# Substitutions in an antibody Fv directed against a Bacteroidota RNA-binding protein

The target is an RNA-binding protein from Bacteroidota, or possibly one domain of it: MRIHISNLHSNMLESDLQRLFSSYGEVEDVELVRDKLNNRSHGRAYVKMPVSGQAELAVSGLNGMVLQGKKIAVEQVMYDPVPHSSWSHTRDM

The starting Fv, numbered sequentially along each chain, is: VH: EVQLVESGGGVVQPGGSLRLSCVASGFTFSSYAMNWVRQAPGKGLEWVAFVGSGGIPKYYAESVRGRFTISRDDSKNTVFLQMDSLRPEDTAIYYCAKSSDDGERKQLLSVLDHWGQGTLVTVSS VL: QSALTQPASVSGSPGQSITISCTGTTSDVEDLYYVSWYQQHPGKAPKAIIFDNSKRPSGISNRFSGSKFGNTASLTISGLQAEDEADYYCAAPSLSFEYLFGGGTKVTVL

This is the structural model for those sequences.
């Protein structure tokens, strides 16, 4: 299960997110979303938890949690993002 | 009134184990996170461990990670600290403390608004 | 060395005001959010006297006030009294999910 997190403090590290979610279960991957030009955090991340029951507990337990004065949003990614049309090679719509 | 009563302290040798208990009353125990805080003789306060309402999440100070385990039994209004591989530097008074957050604000590691009297753990050979 | 730095001691005469500082020294505590202050008399458990930087729990005298500016929090005790002689600790949550205490400040009433 893939999880999206937003409204993170700018000093949050991937290791901090690993620690945050690992209390709920196995964490396969953590990715902070960063600006390509300056490598600054956008306050968003993705976490992959392979066991869906553990991931559901993490979403319900962490969504709306206040961390360092910021109320984070934690949500299940229900589907893979559809590529932007400039990224679709020859998709007929 | 809120009351927190620790027990299970004592004298153990290095490498030994102890299990601390803290019985709570006067509030809806299941709604609040619980903590252990220790104080070595003549020293300052050191936070040890946190357990969220419902038993998750759990967090530990680096100095005890892998050796100590916090847990709770909401049916008995009790929080526990299992201490394994004890070292002389673990000698301290161990306090049970209640977080102020009741889950409405979801404030992780909120203020410790009520404390027990503490239980003494002595690790010496 | 604590990530939250406090002076080791502060003293004052009865009726005076004193201020105890608490400064975050690492990026883990750079934004001191939700600072709490604890009072501990000898042989007693600590007691929360300030939370959320400046709020007082019920039953705490308004002689105790807290503030925060940048990475420094302050506790001010006005109208200093003999019973204020105690150890005082600041505390704050860290980004690494620890609850960090300052090293403590001994207040002496002269």
């Amino acid at each position: 299960m893939r999880i999206h997190i937003s409204n993170l403090h700018s000093n949050m590290l991937e290791s901090d997110l690993q620690r945050l979610f690992s209390s709920y279960g196995e964490v396969e991957d953590v990715e902070l979303v960063r600006d390509k030009l300056n490598n600054r955090s956008h306050g968003r991340a993705y976490v992959k938890m392979p066991v869906s029951g553990q991931a559901e507990l993490a979403v319900s337990g962490l969504n709306g949690m206040v961390l360092q004065g910021k109320k984070i949003a934690v949500e299940q990614v229900m589907y893979d993002p559809v590529p932007h049309s400039s990224w679709s090679h020859t998709r007929d719509m | 009134e809120v009351q927190l009563v620790e027990s299970g302290g004592g004298v153990v040798q290095p490498g030994g184990s102890l299990r601390l208990s803290c019985v709570a009353s006067g509030f809806t125990f299941s709604s609040y996170a619980m903590n252990w805080v220790r104080q070595a003789p003549g020293k300052g306060l050191e936070w040890v461990a946190f357990v969220g309402s419902g038993g998750i999440p759990k967090y530990y100070a680096e100095s005890v990670r892998g050796r100590f385990t916090i847990s709770r039994d909401d049916s008995k209004n009790t929080v526990f600290l299992q201490m394994d591989s004890l070292r002389p530097e673990d000698t301290a008074i161990y306090y049970c403390a209640k977080s102020s957050d009741d889950g409405e604000r979801k404030q992780l590691l909120s203020v410790l608004d009520h404390w027990g009297q503490g239980t003494l753990v002595t690790v010496s050979s | 060395q604590s990530a939250l730095t406090q002076p080791a001691s502060v003293s004052g005469s009865p009726g005076q005001s004193i201020t105890i500082s608490c400064t975050g020294t690492t990026s883990d505590v750079e934004d001191l959010y939700y600072v709490s202050w604890y009072q501990q008399h000898p042989g007693k458990a600590p007691k929360a006297i300030i939370f959320d930087n400046s709020k007082r729990p019920s039953g705490i005298s308004n002689r105790f006030s807290g503030s925060k500016f940048g990475n420094t929090a302050s506790l001010t005790i006005s109208g200093l009294q003999a019973e204020d002689e105690a150890d005082y600790y600041c505390a704050a949550p860290s980004l690494s999910f620890e609850y960090l205490f300052g090293g403590g400040t001994k207040v002496t009433v002269l």

All structures and outcomes below are computational predictions, untested by experiment.

## The CDR-H3 tip and the light-chain loops

The first trial pairs heavy K106L with light D31Y, and predicted binding is far weaker. In the starting design, heavy Lys106 hydrogen-bonds to the backbone of target Ser60 and Asn63, lies against Gly64 and Met65, and pairs its own backbone with that of Val66. Light Asp31 hydrogen-bonds to target His9. The variant cannot be placed reliably on the target. Leucine lacks the amino group of lysine, a plausible cost, although either substitution could be responsible. The starting design remains the incumbent.

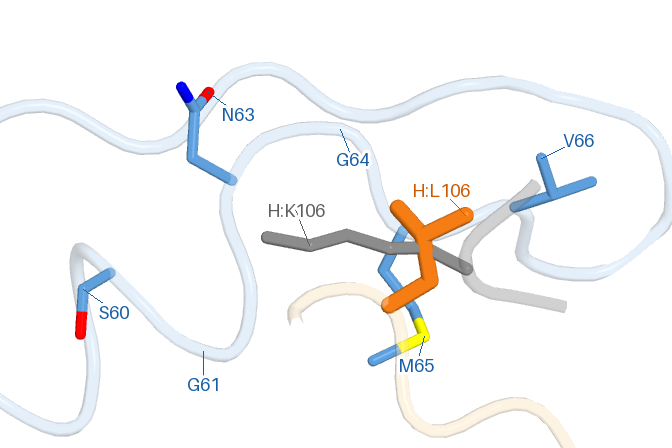
Heavy K106L, overlaid on the earlier pose, with the old side chain gray, the new one orange and target Ser60, Gly61 and Asn63 to Val66 blue. These views use one predicted model apiece and draw its polar contacts as dashes; the text counts only contacts that most of the models share.

Heavy Q107W and light P93Y, in the second trial, are expected to reduce affinity sharply. Heavy Gln107 only grazes target Met65 and Val66, while light Pro93 bonds through its backbone to target Gln68. No dependable pose emerges, so crowding by the aromatic rings is only a conjecture.

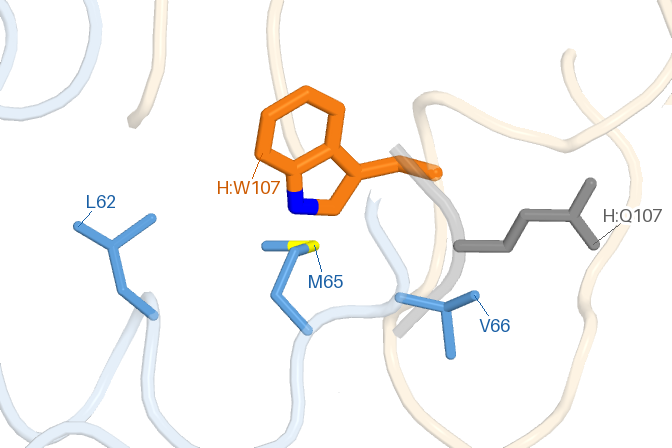
Heavy Q107W, overlaid on the earlier pose, near target Leu62, Met65 and Val66.

The third trial combines light D31Y with light S94W and is predicted to be severely damaging. It replaces the aspartate bonded to target His9 and greatly enlarges a serine that brushes target Gln68, leaving the binding mode uncertain. Both variants carrying D31Y fare badly, which suggests that this polar patch prefers a small hydrogen-bonding partner.

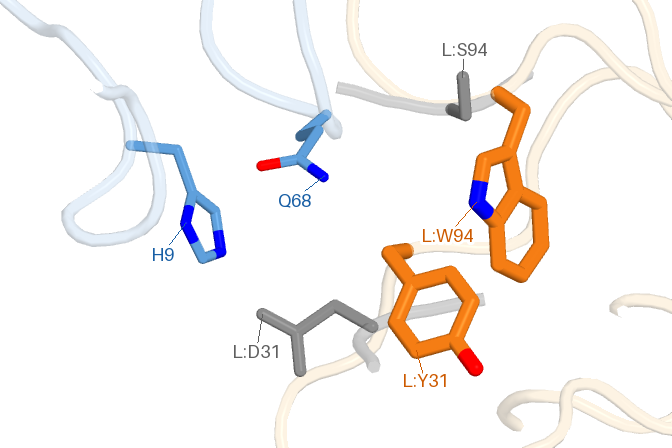
Light D31Y and S94W with target His9 and Gln68.

## CDR-L3 and the heavy-chain periphery

The fourth trial introduces heavy A33G, heavy S53N and light F97V, which together are expected to enhance affinity. Neither heavy position contacts the target consistently, before or after. Light Phe97 lies against target Met12, Asp16, Arg19, Leu20 and Leu67, whereas valine reaches only Leu20. However, backbone hydrogen bonds appear from light Ser27 to target Asn11 and from light Ser96 to target Arg19. The smaller side chain may let the light loops settle more favorably, though the heavy substitutions could contribute indirectly. This variant becomes the incumbent.

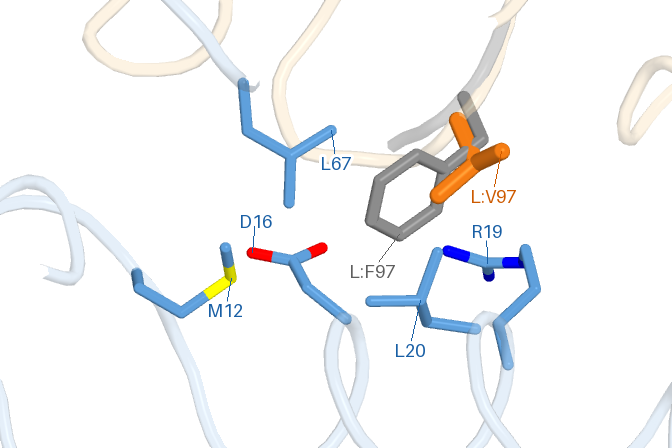
Light F97V among target Met12, Asp16, Arg19, Leu20 and Leu67.

With heavy R105V and L109F, the fifth trial, predicted binding is stronger, and both are carried forward. Heavy Arg105 has no stable target partner, while valine lightly touches target Val66; heavy 109 makes no lasting contact in either form. Light Val97 now also rests against target Arg19. A compact nonpolar residue plausibly suits the neighborhood of target Val66, but these small changes do not fully explain the gain.

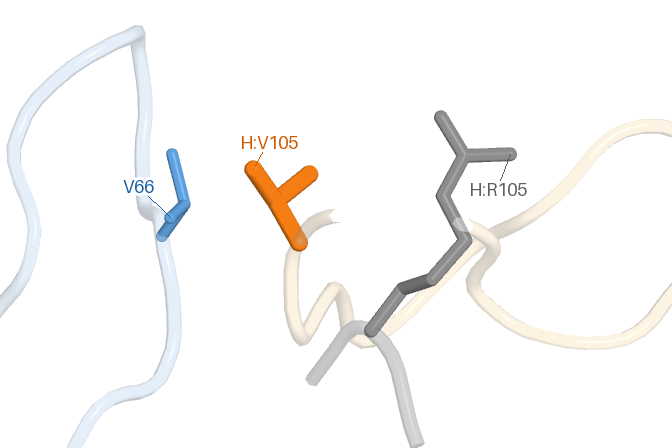
Heavy R105V beside target Val66.

The sixth trial, heavy P57N with light L95G, yields what is expected to be a much weaker binder. In the incumbent, heavy Pro57 rests on target Tyr24, and light Leu95 nestles among target His9, Asn11, Met12 and Gln68. The variant has no trustworthy pose. Both substitutions remove nonpolar surface and add backbone freedom, which may loosen their loops.

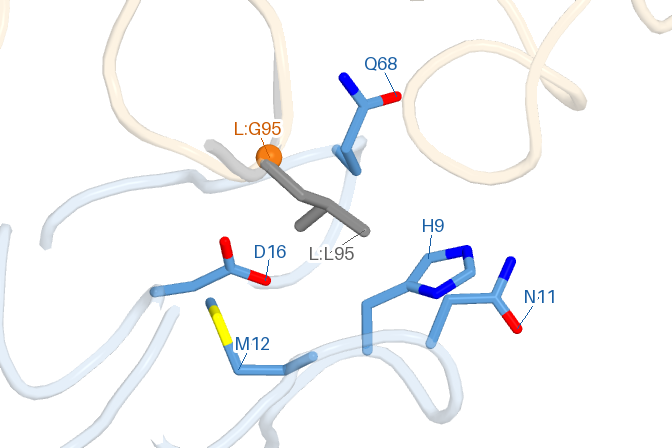
Light L95G, overlaid on the earlier pose, with target His9, Asn11, Met12, Asp16 and Gln68.

## The target segment from Ser60 to Gly69

Heavy K106D and light Y33W make up the seventh trial and are expected to reduce affinity. Aspartate keeps the backbone pairing with target Val66, but loses the lysine's bonds to the backbone of Ser60, Gly61 and Asn63 and its contact with Gly64 and Met65. Light Trp33 preserves the tyrosine's contact with target Gln68 and Gly69 and adds a bond to the Gln68 backbone. The loss probably arises at heavy 106, since a short carboxylate cannot donate hydrogen bonds to carbonyl oxygens. The incumbent stands.

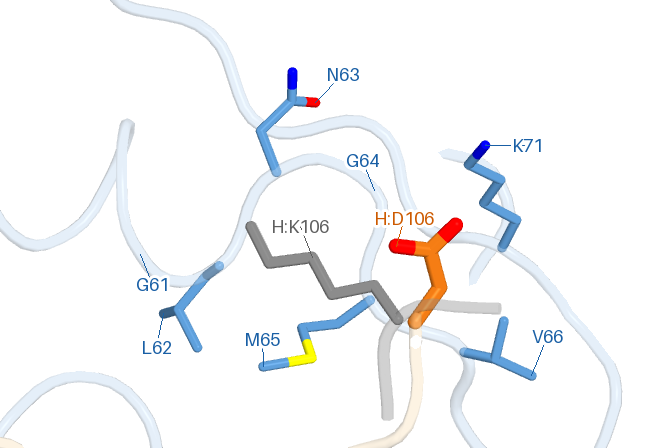
Heavy K106D with target Gly61 to Val66 and Lys71.

In the eighth trial, heavy S110N with light P93D is predicted to be advantageous, giving a new incumbent. Local contacts are unchanged: heavy 110 has no persistent target partner, and light Asp93 keeps the backbone bond to target Gln68. Elsewhere, heavy Ile56, Val105 and Leu108 gain packing against target Leu57, Val66 and Leu67, respectively, while light Tyr33 leaves target Gln68 and light Tyr34 leaves target Val66. The benefit may come from a shift toward hydrophobic contact by the heavy chain, and cannot be assigned to either substitution alone.

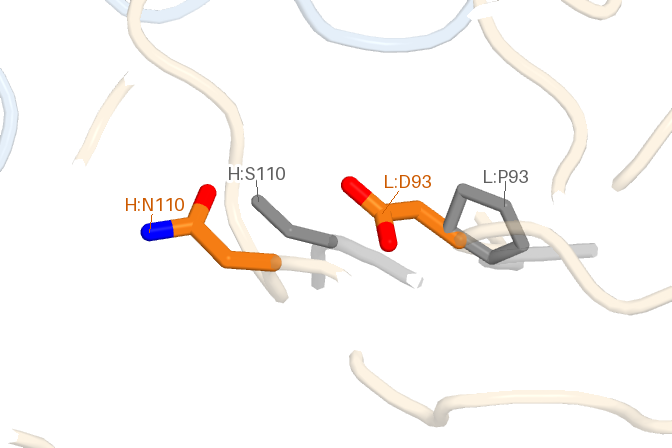
Light P93D and heavy S110N, with no target residue near enough to be drawn.

The ninth trial makes light Y33F and L95F, and predicted binding is weaker. Light Phe33 retains target Gly69 but loses Val66, whereas light Phe95 touches the same residues as leucine. Light Glu30 and Asp31 lose their backbone bonds to target Gln68, suggesting that the larger ring or the missing hydroxyl displaces CDR-L1.

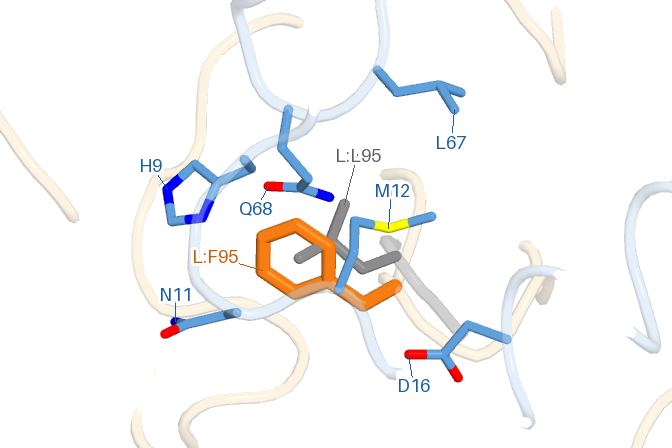
Light L95F among target His9, Asn11, Met12, Asp16, Leu67 and Gln68.

## The target helix around Leu20 and its surroundings

Heavy Y59F and light S94R, the tenth trial, are predicted to be highly damaging. Heavy Phe59 still lies against target Leu20 and Ser23, but lacks the hydroxyl that bonds to the Leu20 backbone. Light Arg94, replacing a serine with little contact, forms a salt bridge with target Asp16 yet also approaches the positive Arg19. Light Glu30 loses its bonds to target Asn11 and Gln68. Repulsion and lost hydrogen bonds appear to outweigh the new ion pair.

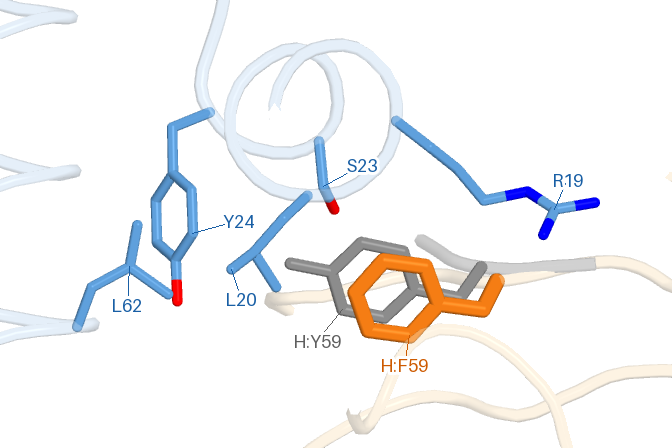
Heavy Y59F with target Arg19, Leu20, Ser23, Tyr24 and Leu62.

The eleventh trial, comprising heavy I56L, heavy Y59G and light Y33G, is expected to reduce affinity greatly. Heavy Leu56 keeps target Tyr24 but no longer reaches Leu57, and neither glycine maintains the contacts of the tyrosine it replaces. A new salt bridge between heavy Glu62 and target Arg19 apparently cannot compensate for so much lost surface.

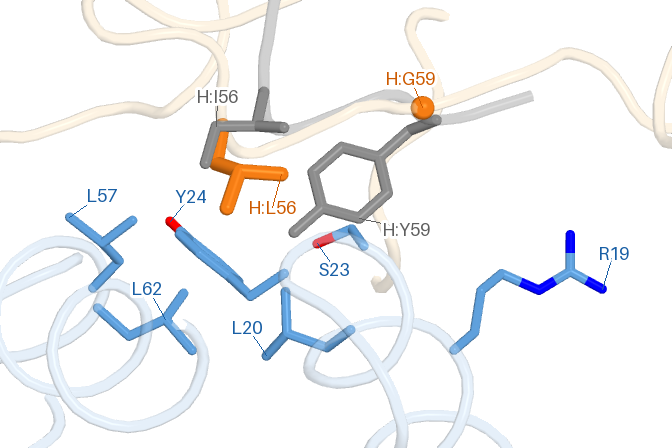
Heavy I56L and Y59G with target Arg19, Leu20, Ser23, Tyr24, Leu57 and Leu62.

With heavy K106W and light L95K, the design in the twelfth trial is expected to be a far weaker binder. Tryptophan covers target Gly61, Gly64 and Met65 and keeps the Val66 pairing, but forfeits the lysine's side-chain hydrogen bonds. Light Lys95 gives up the leucine's contact with target His9, gaining a bond to the Asn11 backbone and a salt bridge with Asp16. Bulk seems a poor substitute for the amino group at heavy 106, and burying a charge at light 95 may add a cost.

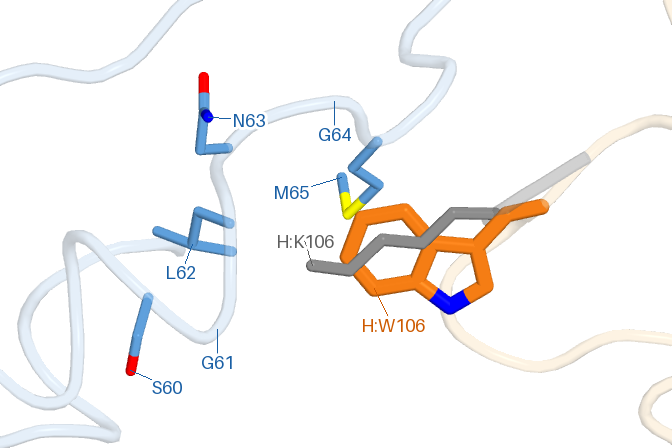
Heavy K106W against target Ser60 to Met65.

The thirteenth trial brings together heavy Y59H, light D28L and light L95N; predicted binding is much weaker. Light Asp28 only skims target Gln68 in the incumbent, and the variant's contacts cannot be determined with confidence. Histidine may be too short to reproduce the tyrosine's bond to target Leu20, and asparagine too polar to replace leucine against target Met12.

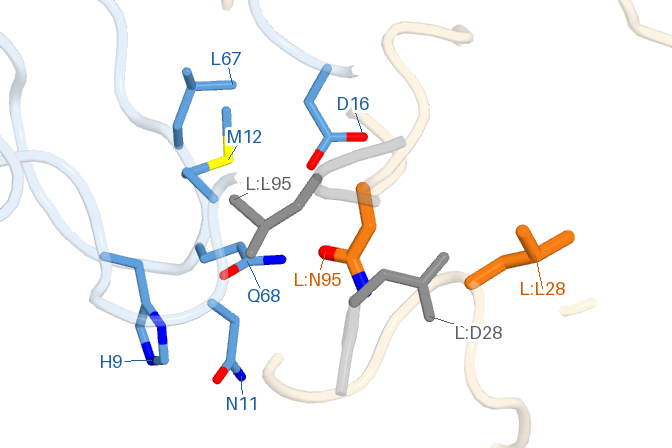
Light L95N and D28L with target His9, Asn11, Met12, Asp16, Leu67 and Gln68.

In the fourteenth trial, heavy Y59F, light V29L and light L95M are predicted to be damaging. Methionine preserves the leucine's partners, but heavy Phe59 again lacks the bond to target Leu20, and light 29 loses its faint contact with target Gln68. Backbone bonds from heavy Lys58, light Ser27 and light Glu30 also disappear. The penalty is milder than in the tenth trial, hinting that light S94R adds to the damage there.

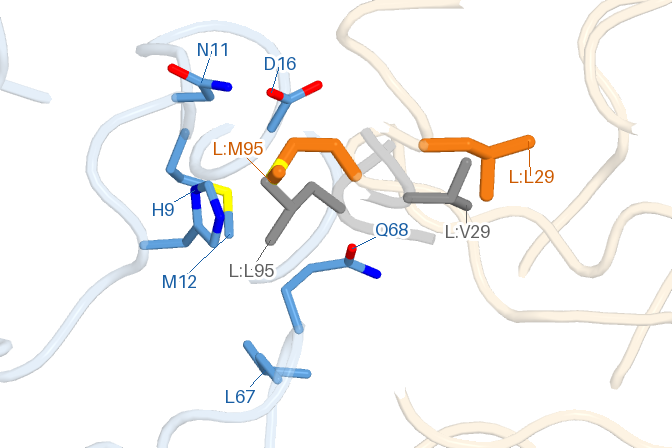
Light L95M and V29L with target His9, Asn11, Met12, Asp16, Leu67 and Gln68.

Heavy P57S with light V97I, the fifteenth trial, is expected to reduce affinity steeply. Serine still meets target Tyr24, isoleucine still meets target Arg19 and Leu20, and only the packing of light Asp31 against target Gln68 is lost. The contacts do not explain so large an effect.

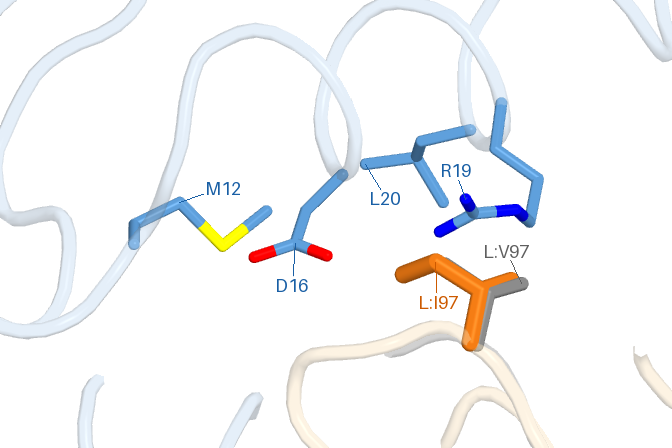
Light V97I with target Met12, Asp16, Arg19 and Leu20.

The sixteenth trial combines heavy Y59G, light L32G and light Y33R, and predicted binding is far weaker. In the incumbent, heavy Tyr59 engages the target helix, light Leu32 bonds through its backbone to target Gln68, and light Tyr33 lies over target Val66 and Gly69. No reliable pose is found, perhaps because both aromatic rings are lost while CDR-L1 becomes more flexible.

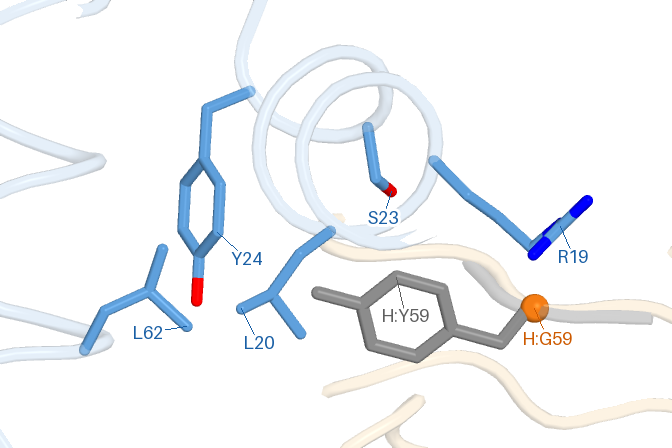
Heavy Y59G, overlaid on the earlier pose, with target Arg19, Leu20, Ser23, Tyr24 and Leu62.

## The interface as a whole

The incumbent from the eighth trial is the best design overall, carrying heavy A33G, S53N, R105V, L109F and S110N with light P93D and F97V. Its interface is modelled with confidence, and its predicted binding is far stronger than that of the starting design.

Its sequence is: VH: EVQLVESGGGVVQPGGSLRLSCVASGFTFSSYGMNWVRQAPGKGLEWVAFVGNGGIPKYYAESVRGRFTISRDDSKNTVFLQMDSLRPEDTAIYYCAKSSDDGEVKQLFNVLDHWGQGTLVTVSS VL: QSALTQPASVSGSPGQSITISCTGTTSDVEDLYYVSWYQQHPGKAPKAIIFDNSKRPSGISNRFSGSKFGNTASLTISGLQAEDEADYYCAADSLSVEYLFGGGTKVTVL

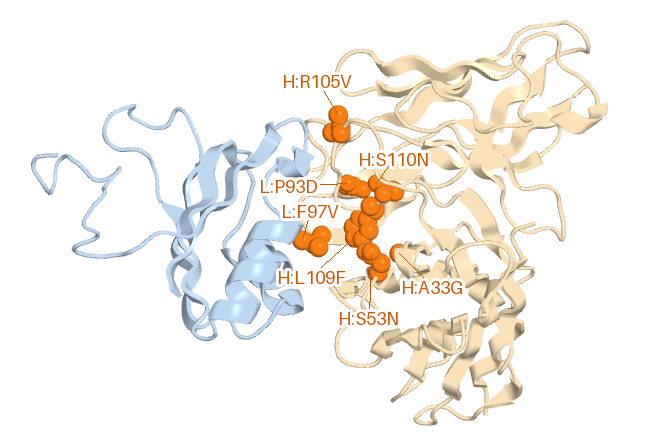
The final complex, with the target pale blue, the binder pale orange and side chains that differ from the start as orange spheres.

The predictions favor a binder that combines nonpolar packing with hydrogen bonds to the target's backbone. Heavy 106 is best served by lysine, which reaches the backbone of target Ser60, Gly61 and Asn63, and heavy 59 by tyrosine, whose ring and hydroxyl both engage target Leu20. Heavy Ile56 and Pro57 cover target Tyr24, while heavy Val105 and Leu108 offer aliphatic surface to the target strand from Met65 to Leu67. In the light chain, the favored residues are leucine at 95, a compact valine at 97 and tyrosine at 33, with Glu30, Asp31 and the backbones of Leu32 and Asp93 sustaining a polar network around target His9, Asn11 and Gln68.

The predictions disfavor glycine in place of contacting side chains, larger aromatic residues around that network, and positive charges at light 94 or 95, even when they pair with target Asp16. Every predicted gain leaves heavy Tyr59, heavy Lys106 and light Leu95 intact and adjusts other loop positions. Because no substitution is tested alone, these preferences remain inferences from combinations.